The binder covers a mostly helical surface of an ISAs1 family transposase from Escherichia coli, where aromatic and aliphatic side chains lie alongside a short loop and a few charged groups.

Target sequence: MELKKLMEHISIIPDYRQPWKVEHKLSDILLLTICAVISGAEGWEDIENFGETHLDFLKQYGDFENGIPVHDTIARVVSCISPAKFHECFINWMRDCHS

Starting minibinder, 87 residues: NSSLREEFEEAMEAMIEAVKAYIEAKKEHGDDSDEVLEALFRLVKASIRLGLAMLLLVLEEDEEEDDEAYEEIIEAMEEMIEFLKSQ

This is the structural model for those sequences.
């Protein structure tokens, strides 16, 4: 099981934003959020702080050349994601892994 | 095995409760309130908890080659997805 395969499925989630206006892709914000929450983040500011302290790790899996988004941006982007679509990605990932 | 299934079931219940709380917060406080932001974070935590619980349980059932248990887990997640779409 690899984080990169999960990120491939998450990347299918549509991004409502104009591509030329964004500094961070939806999939990169989700990568940051998932890793931070698994690591014990308890709020939006904790996610931002996790990103700043684990930037080298995050760069292995996502594009963070512009640094880490501020917590208000993280919350706003995440608020627009369909929870149903998020979990569909997990099911599809499991189907790919099932033998 | 039974502890992974219990965690999956608890995560499902937590997801349902988090969705209800988020919807109620939006009705009571408006989209930009601190209460909605906190409810959204709890919803995010519940979502990741559920995804991880499903992953761990499926990996255990896949190792045991229990295809019936695998299908039951997928069906439960599909029911949750239908619930989420209805909200």
């Amino acid at each position: 099981m690899e984080l990169k395969k999960l990120m491939e499925h998450i990347s299918i989630i549509p991004d409502y934003r104009q591509p030329w206006k964004v500094e961070h892709k939806l999939s990169d914000i989700l990568l940051l959020t998932i890793c931070a929450v698994i690591s014990g983040a308890e709020g939006w500011e904790d996610i931002e702080n996790f990103g700043e302290t684990h930037l080298d790790f995050l760069k292995q899996y996502g594009d963070f050349e512009n640094g880490i988004p501020v917590h208000d941006t993280i919350a706003r982007v995440v608020s627009c994601i369909s929870p149903a679509k998020f979990h569909e990605c997990f099911i599809n990932w499991m189907r790919d892994c099932h033998s | 095995n039974s502890s992974l299934r219990e965690e999956f079931e608890e995560a499902m219940e937590a997801m349902i409760e988090a969705v209800k709380a988020y919807i109620e917060a939006k009705k009571e406080h408006g989209d930009d309130s601190d209460e909605v932001l906190e409810a959204l974070f709890r919803l995010v935590k519940a979502s990741i908890r559920l995804g991880l619980a499903m992953l761990l349980l499926v990996l255990e059932e896949d190792e045991e080659e229990d295809d019936e248990a695998y299908e039951e887990i997928i069906e439960a997640m599909e029911e949750m997805i239908e619930f989420l779409k209805s909200q």

Every structure and binding verdict here comes from computation, not experiment.

At the start, binder helix 2 runs from target Trp44 past Phe86 to Met94, while binder helix 3 lies along target His87 and Ile91 and forms salt bridges with Glu88 and Arg95. Each round makes changes to the parent sequence, meaning the best binder so far. Changes come in groups, so their individual effects can only be inferred.

## Round 1

Would G30E, G51N and L55S make predicted binding better or worse?

Result: Neither, and the parent sequence stays. Binder Asn51 gains a hydrogen bond to target His87 and packs against Phe90, while L55S gives up target Met1 and Trp93. Gain and loss may cancel. Binder position 30 makes no lasting contact either way.

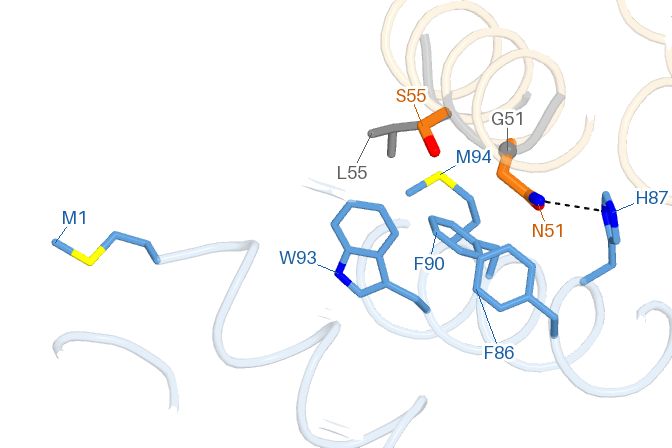
L55S and G51N near target Met1, His87, Phe90 and Trp93, with old side chains gray, new ones orange and target residues blue. Only one of the repeated predictions is pictured each time, with dashes for its possible hydrogen bonds; the description keeps to bonds found in a majority of the models.

## Round 2

Do M54F, Y70M and I81L disrupt the modelled association?

Result: Yes, it weakens, so they are dropped. Binder Met54 reaches target Phe90, Ile91 and Met94, but phenylalanine keeps only Met94, suggesting that a rigid ring fits less well than a flexible chain. The other two positions keep their partners.

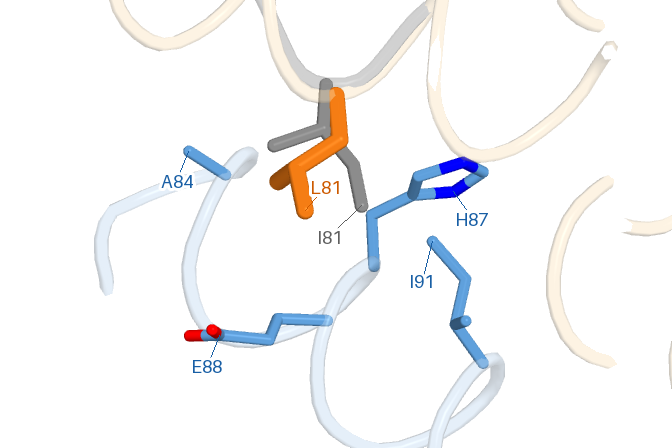
I81L beside target Ala84, His87, Glu88 and Ile91.

## Round 3

Would you expect F41S and I74F to destabilise the complex?

Result: No, predicted stability is about level, and the parent sequence stays. F41S gives up target Ala41, Glu42, Gly43 and Ile47, keeping Trp44. Binder Phe74 reaches beyond target Ile91 to Met94 and Arg95, which may compensate.

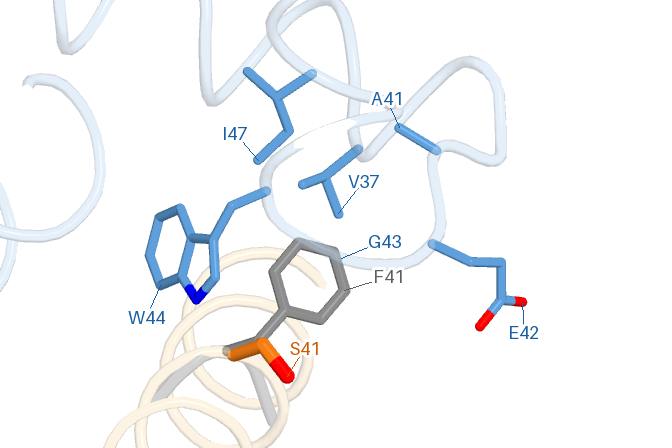
F41S beside target Ala41, Glu42, Gly43, Trp44 and Ile47.

## Round 4

What verdict would you give M15Q, L40I and F41N?

Result: Unfavourable; predicted binding falls sharply, and they are discarded. Binder Gln15 hydrogen-bonds to target His87, but F41N loses the target loop. Target Trp44 also loses its packing with binder position 40 and its hydrogen bond to the backbone of binder Leu37. Since round 3 tolerates losing the loop, the looser hold on target Trp44 may matter more.

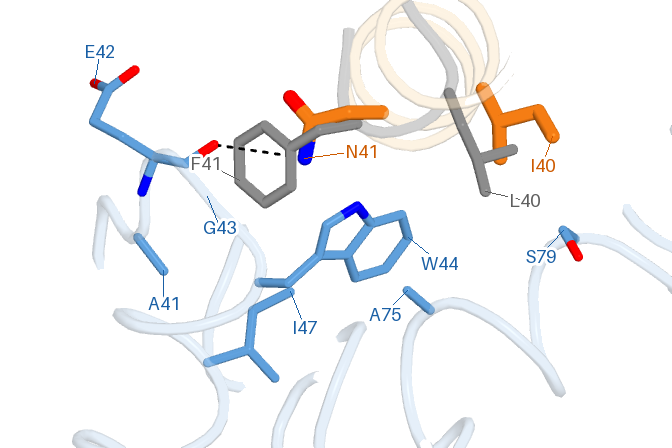
F41N and L40I near target Glu42, Trp44 and Ser79.

## Round 5

Hypothetically, would D67N and M77W make binding worse or better?

Result: Worse, by prediction, so neither is kept. Binder Trp77 adds target Phe90 and a hydrogen bond to the His87 backbone, yet binder Met54 and Leu50 lose those respective partners. The bulky indole may displace its neighbours. Binder position 67 only grazes target His98 in either form.

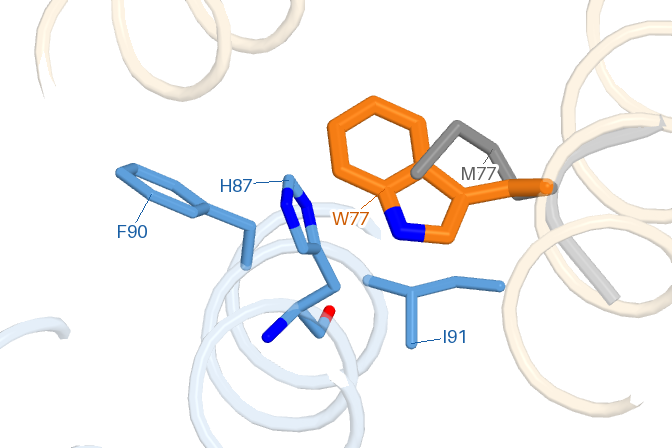
M77W beside target His87, Phe90 and Ile91.

## Round 6

Do Y22L and S47P disrupt association with the target?

Result: Yes, severely in the model, and both are dropped. Binder Pro47 adds target His87 and Phe90 to its Phe86 contact, but proline lacks the amide hydrogen that a helix needs and probably distorts helix 2. Y22L removes a faint contact with target Ser79.

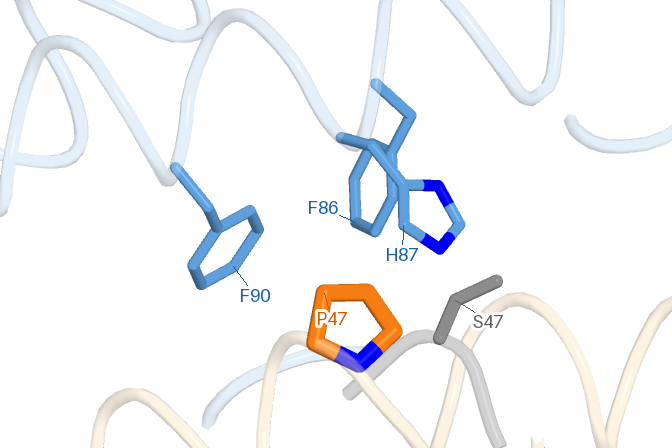
S47P beside target Phe86, His87 and Phe90.

## Round 7

Would you expect L40V, Y70H and M77Y to destabilise the complex?

Result: Yes, predicted stability falls, so the parent sequence stands. Binder Val40 adds target Val78, but Y70H loses target His98. Binder Tyr77 keeps methionine's partners while binder Met54 loses target Phe90, as in round 5, again hinting at crowding by a ring.

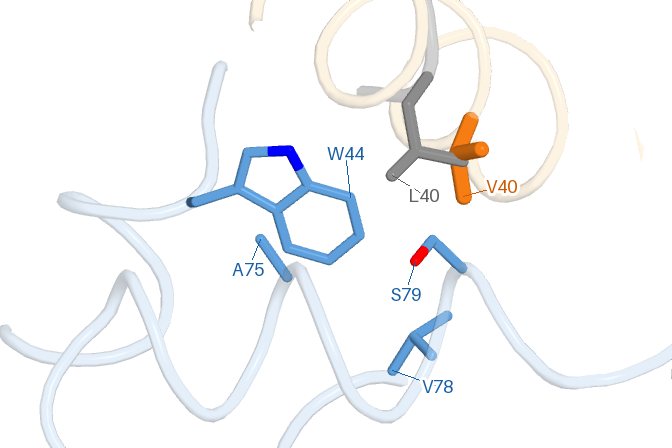
L40V beside target Trp44, Val78 and Ser79.

## Round 8

What verdict do F41H and D62Y earn?

Result: Unfavourable; computed binding drops steeply, and neither is kept. Binder His41 hydrogen-bonds to the backbone of target Gly43 but loses Ala41 and Ile47. Binder Tyr62 merely brushes target His98. Serine at binder position 41 loses more in a neutral round, so the contacts do not explain a drop this large.

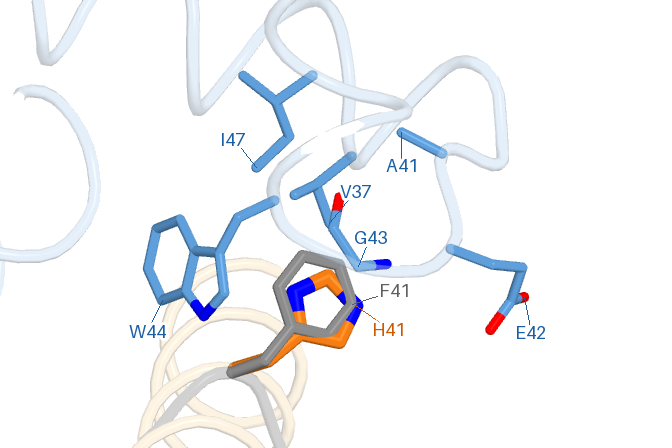
F41H beside target Ala41, Gly43, Trp44 and Ile47.

## Round 9

Would V58L and I81L make predicted binding better or worse?

Result: Better, and both enter the parent sequence. Binder Leu58 still meets target Met94, and binder Leu81 still meets target Ala84, His87, Glu88 and Ile91. Elsewhere, contacts form with target Val78, Pro83 and Phe86 as others lapse. Leucine may fit these partners more snugly, though I81L also appears in the weaker design of round 2 and cannot take sole credit.

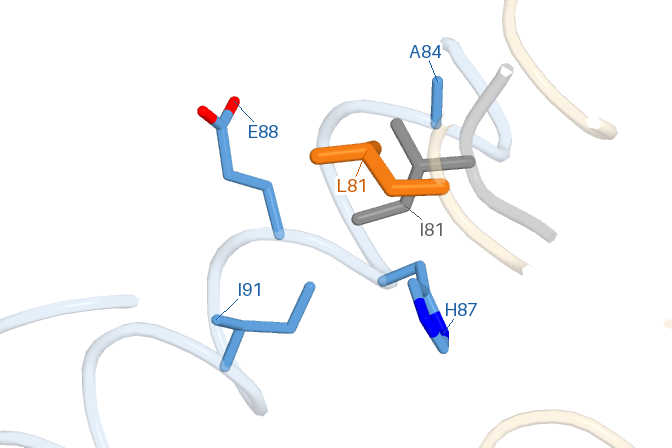
I81L among target Ala84, His87, Glu88 and Ile91.

## Round 10

Do L40W, V44I and L81I disrupt the modelled association?

Result: Yes, and they are set aside. Binder Trp40 leaves target Trp44 and Val78 for Ile81, Pro83 and Phe86, and hydrogen-bonds to the Ser79 backbone. Binder Ser47 and Ile48 lose target Phe86, perhaps displaced by the indole. V44I adds packing against target Thr33 and Trp44, while L81I loses target Ala84 and Ile91.

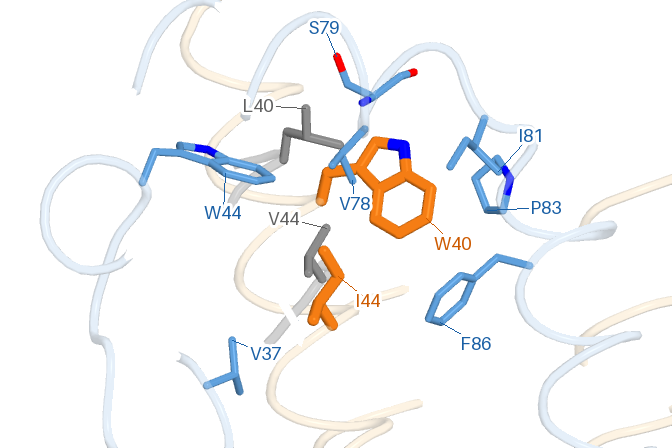
L40W and V44I near target Trp44, Ser79, Pro83 and Phe86.

## Round 11

Would you expect I48T, D62K and Y70M to destabilise the complex?

Result: No, computed stability is much the same, and the parent sequence stays. Binder Thr48, branched like isoleucine, keeps target Ile34, Val37 and Ile38 and trades Phe86 for Phe90. Binder Lys62 hydrogen-bonds to the backbone of target His98, possibly offsetting the packing that Y70M loses on target Met94 and His98.

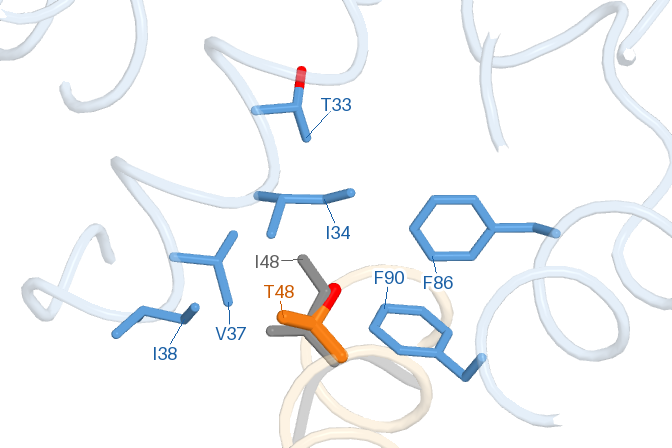
I48T beside target Ile34, Val37, Ile38, Phe86 and Phe90.

## Round 12

What verdict would you give I74V and L84V?

Result: Neutral; predicted binding is flat, and neither is adopted. Binder Val74 loses target Arg95 but keeps Met94, and binder Val84 loses target His87 but keeps Pro83 and Ala84. The remaining nonpolar contacts seem sufficient.

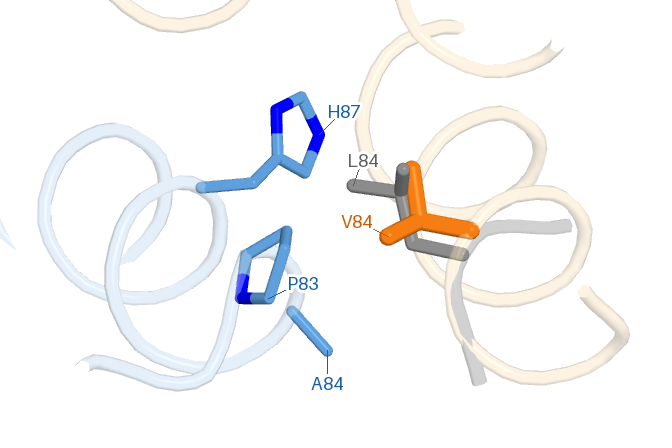
L84V beside target Pro83, Ala84 and His87.

## Round 13

Hypothetically, would L40A, G51V and D62E make binding worse or better?

Result: Better, by prediction, and all three join the parent sequence. Binder Val51 rests against target Phe90, which glycine hardly reaches, plausibly filling a hydrophobic gap. Binder Ala40 keeps only target Ser79, but its small size may let the helices settle: binder Tyr22 now hydrogen-bonds to that serine's backbone, and binder Lys45 forms a salt bridge with target Glu42. Binder Glu62 has no steady partner.

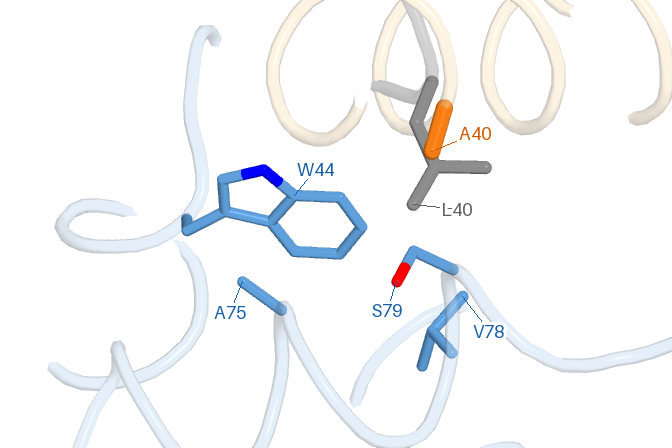
L40A beside target Trp44, Ala75, Val78 and Ser79.

## Round 14

Do V44I, L52W and M77E disrupt association with the target?

Result: Yes, greatly in the model, so they are dropped. Binder Ile44 gains target Trp44, Val78 and Phe86, and binder Trp52 presses on target Ile38. Binder Glu77 hydrogen-bonds to target His87 but puts a charge against Ile91. The cost of burying a carboxylate, or the added bulk in helix 2, may outweigh the new contacts.

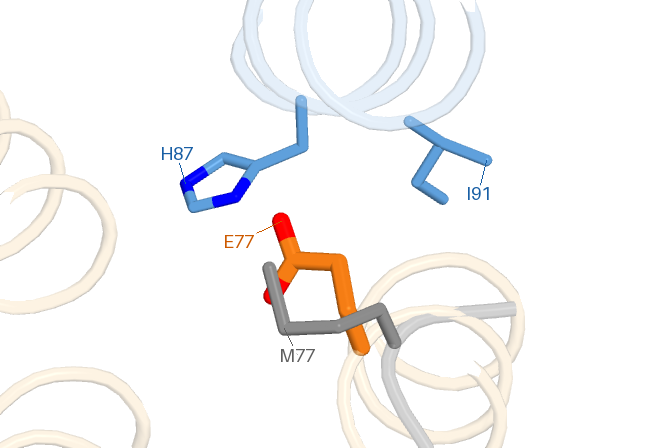
M77E beside target His87 and Ile91.

## Round 15

Would you expect I48T and M54L to destabilise the complex?

Result: Yes, predicted stability falls a long way, and neither is kept. Binder Thr48 keeps target Val37 and swaps Ile34 for Ile38, while binder Leu54 keeps target Met94. These contacts explain little. Because round 11 tolerates I48T, branching at binder position 54 is a suspect, though the parent sequence has changed since then.

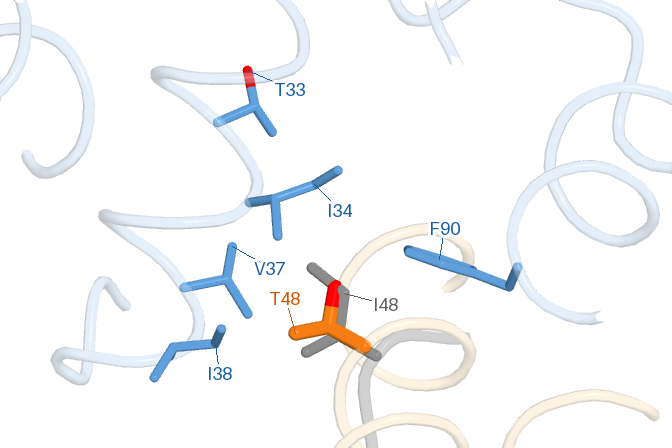
I48T beside target Ile34, Val37 and Ile38.

## Round 16

What verdict do E38K, L43G and V51A earn?

Result: Unfavourable; computed binding goes down, and the parent sequence stands. L43G loses target Pro83 and may loosen the helix, while binder Ala51 offers target Phe90 less surface. E38K loses a faint contact with target Trp44, and the salt bridge from binder Lys45 to target Glu42 disappears.

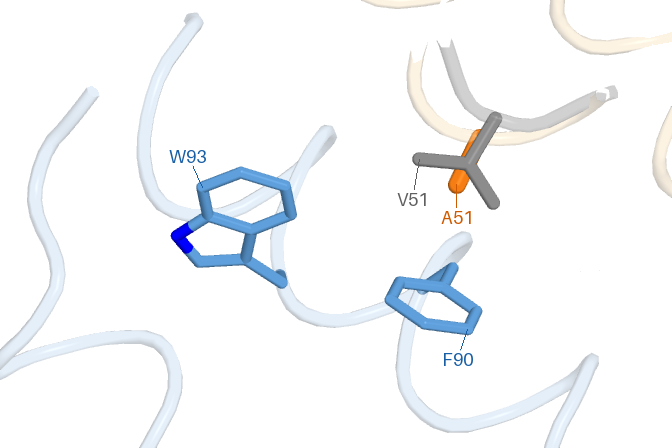
V51A beside target Phe90 and Trp93.

## Round 17

Would L43M and I48T make predicted binding better or worse?

Result: Worse, so both are dropped. Binder Met43 adds target His87 to Pro83, and binder Thr48 keeps target Ile34 and Val37. Elsewhere, contacts with target Val37, Phe86 and Met94 lapse. A hydroxyl on a nonpolar patch may carry a cost that the other changes of round 11 mask.

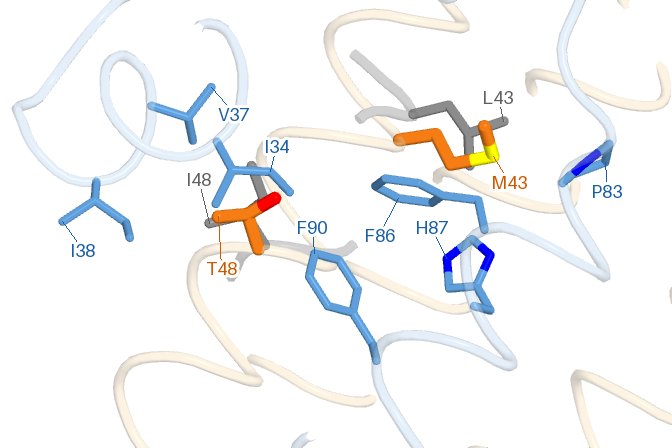
I48T and L43M near target Ile34, Val37, Pro83 and His87.

## Round 18

Do L37D and L81F disrupt the modelled association?

Result: Yes, severely, and neither is kept. Binder Asp37 retains the backbone hydrogen bond to target Trp44 but loses Ala75, and binder Phe81 loses target His87. A charge in place of nonpolar packing, an oversized ring, or both could be responsible.

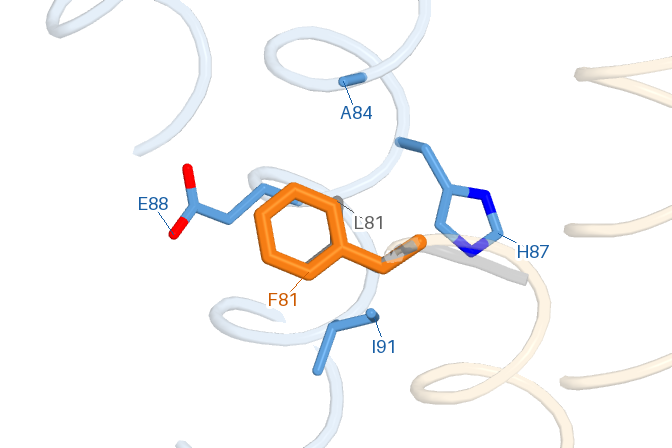
L81F beside target Ala84, His87, Glu88 and Ile91.

## What the target wants

The best design comes from round 13. It carries L40A, G51V, V58L, D62E and I81L, and is predicted to bind far better than the start, with a confidently modelled interface.

Final sequence: NSSLREEFEEAMEAMIEAVKAYIEAKKEHGDDSDEVLEAAFRLVKASIRLVLAMLLLLLEEEEEEDDEAYEEIIEAMEEMLEFLKSQ

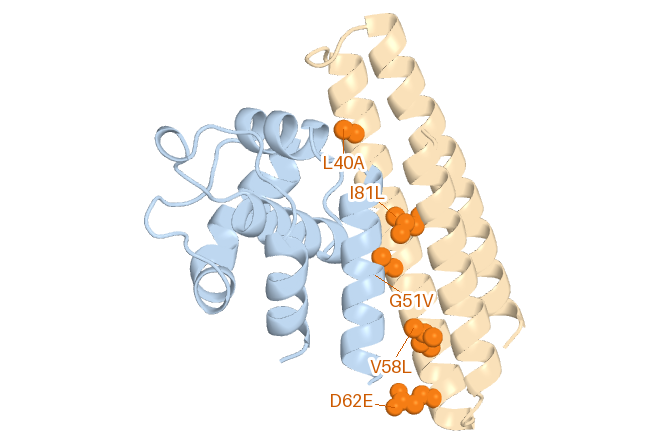
The final complex, with the target pale blue, the binder pale orange and side chains that differ from the start as orange spheres.

Along binder helix 2, the predictions favour nonpolar side chains of moderate size: Ile48 against target Ile34 and Val37, Val51 against target Phe90, and Met54, Leu55 and Leu58 around target Met94. Earlier in that helix, they favour a small Ala40, Leu43 on target Pro83, and Leu37 and Phe41 at target Trp44, although one design tolerates F41S.

On binder helix 3, they favour flexible, uncharged Met77 and aliphatic Leu81 over target His87 and Ile91, while binder positions 74 and 84 tolerate valine. Polar links complete the interface, joining binder Tyr22, Lys45 and Glu78 to target Ser79, Glu42 and Arg95 respectively.

With the caution that no change is tested alone, the predictions argue against proline or glycine replacements within binder helix 2, aromatic rings at binder positions 40, 54, 77 and 81, and acidic side chains at 37 and 77. They favour side chains that fit without displacing their neighbours over those that simply touch more of the target.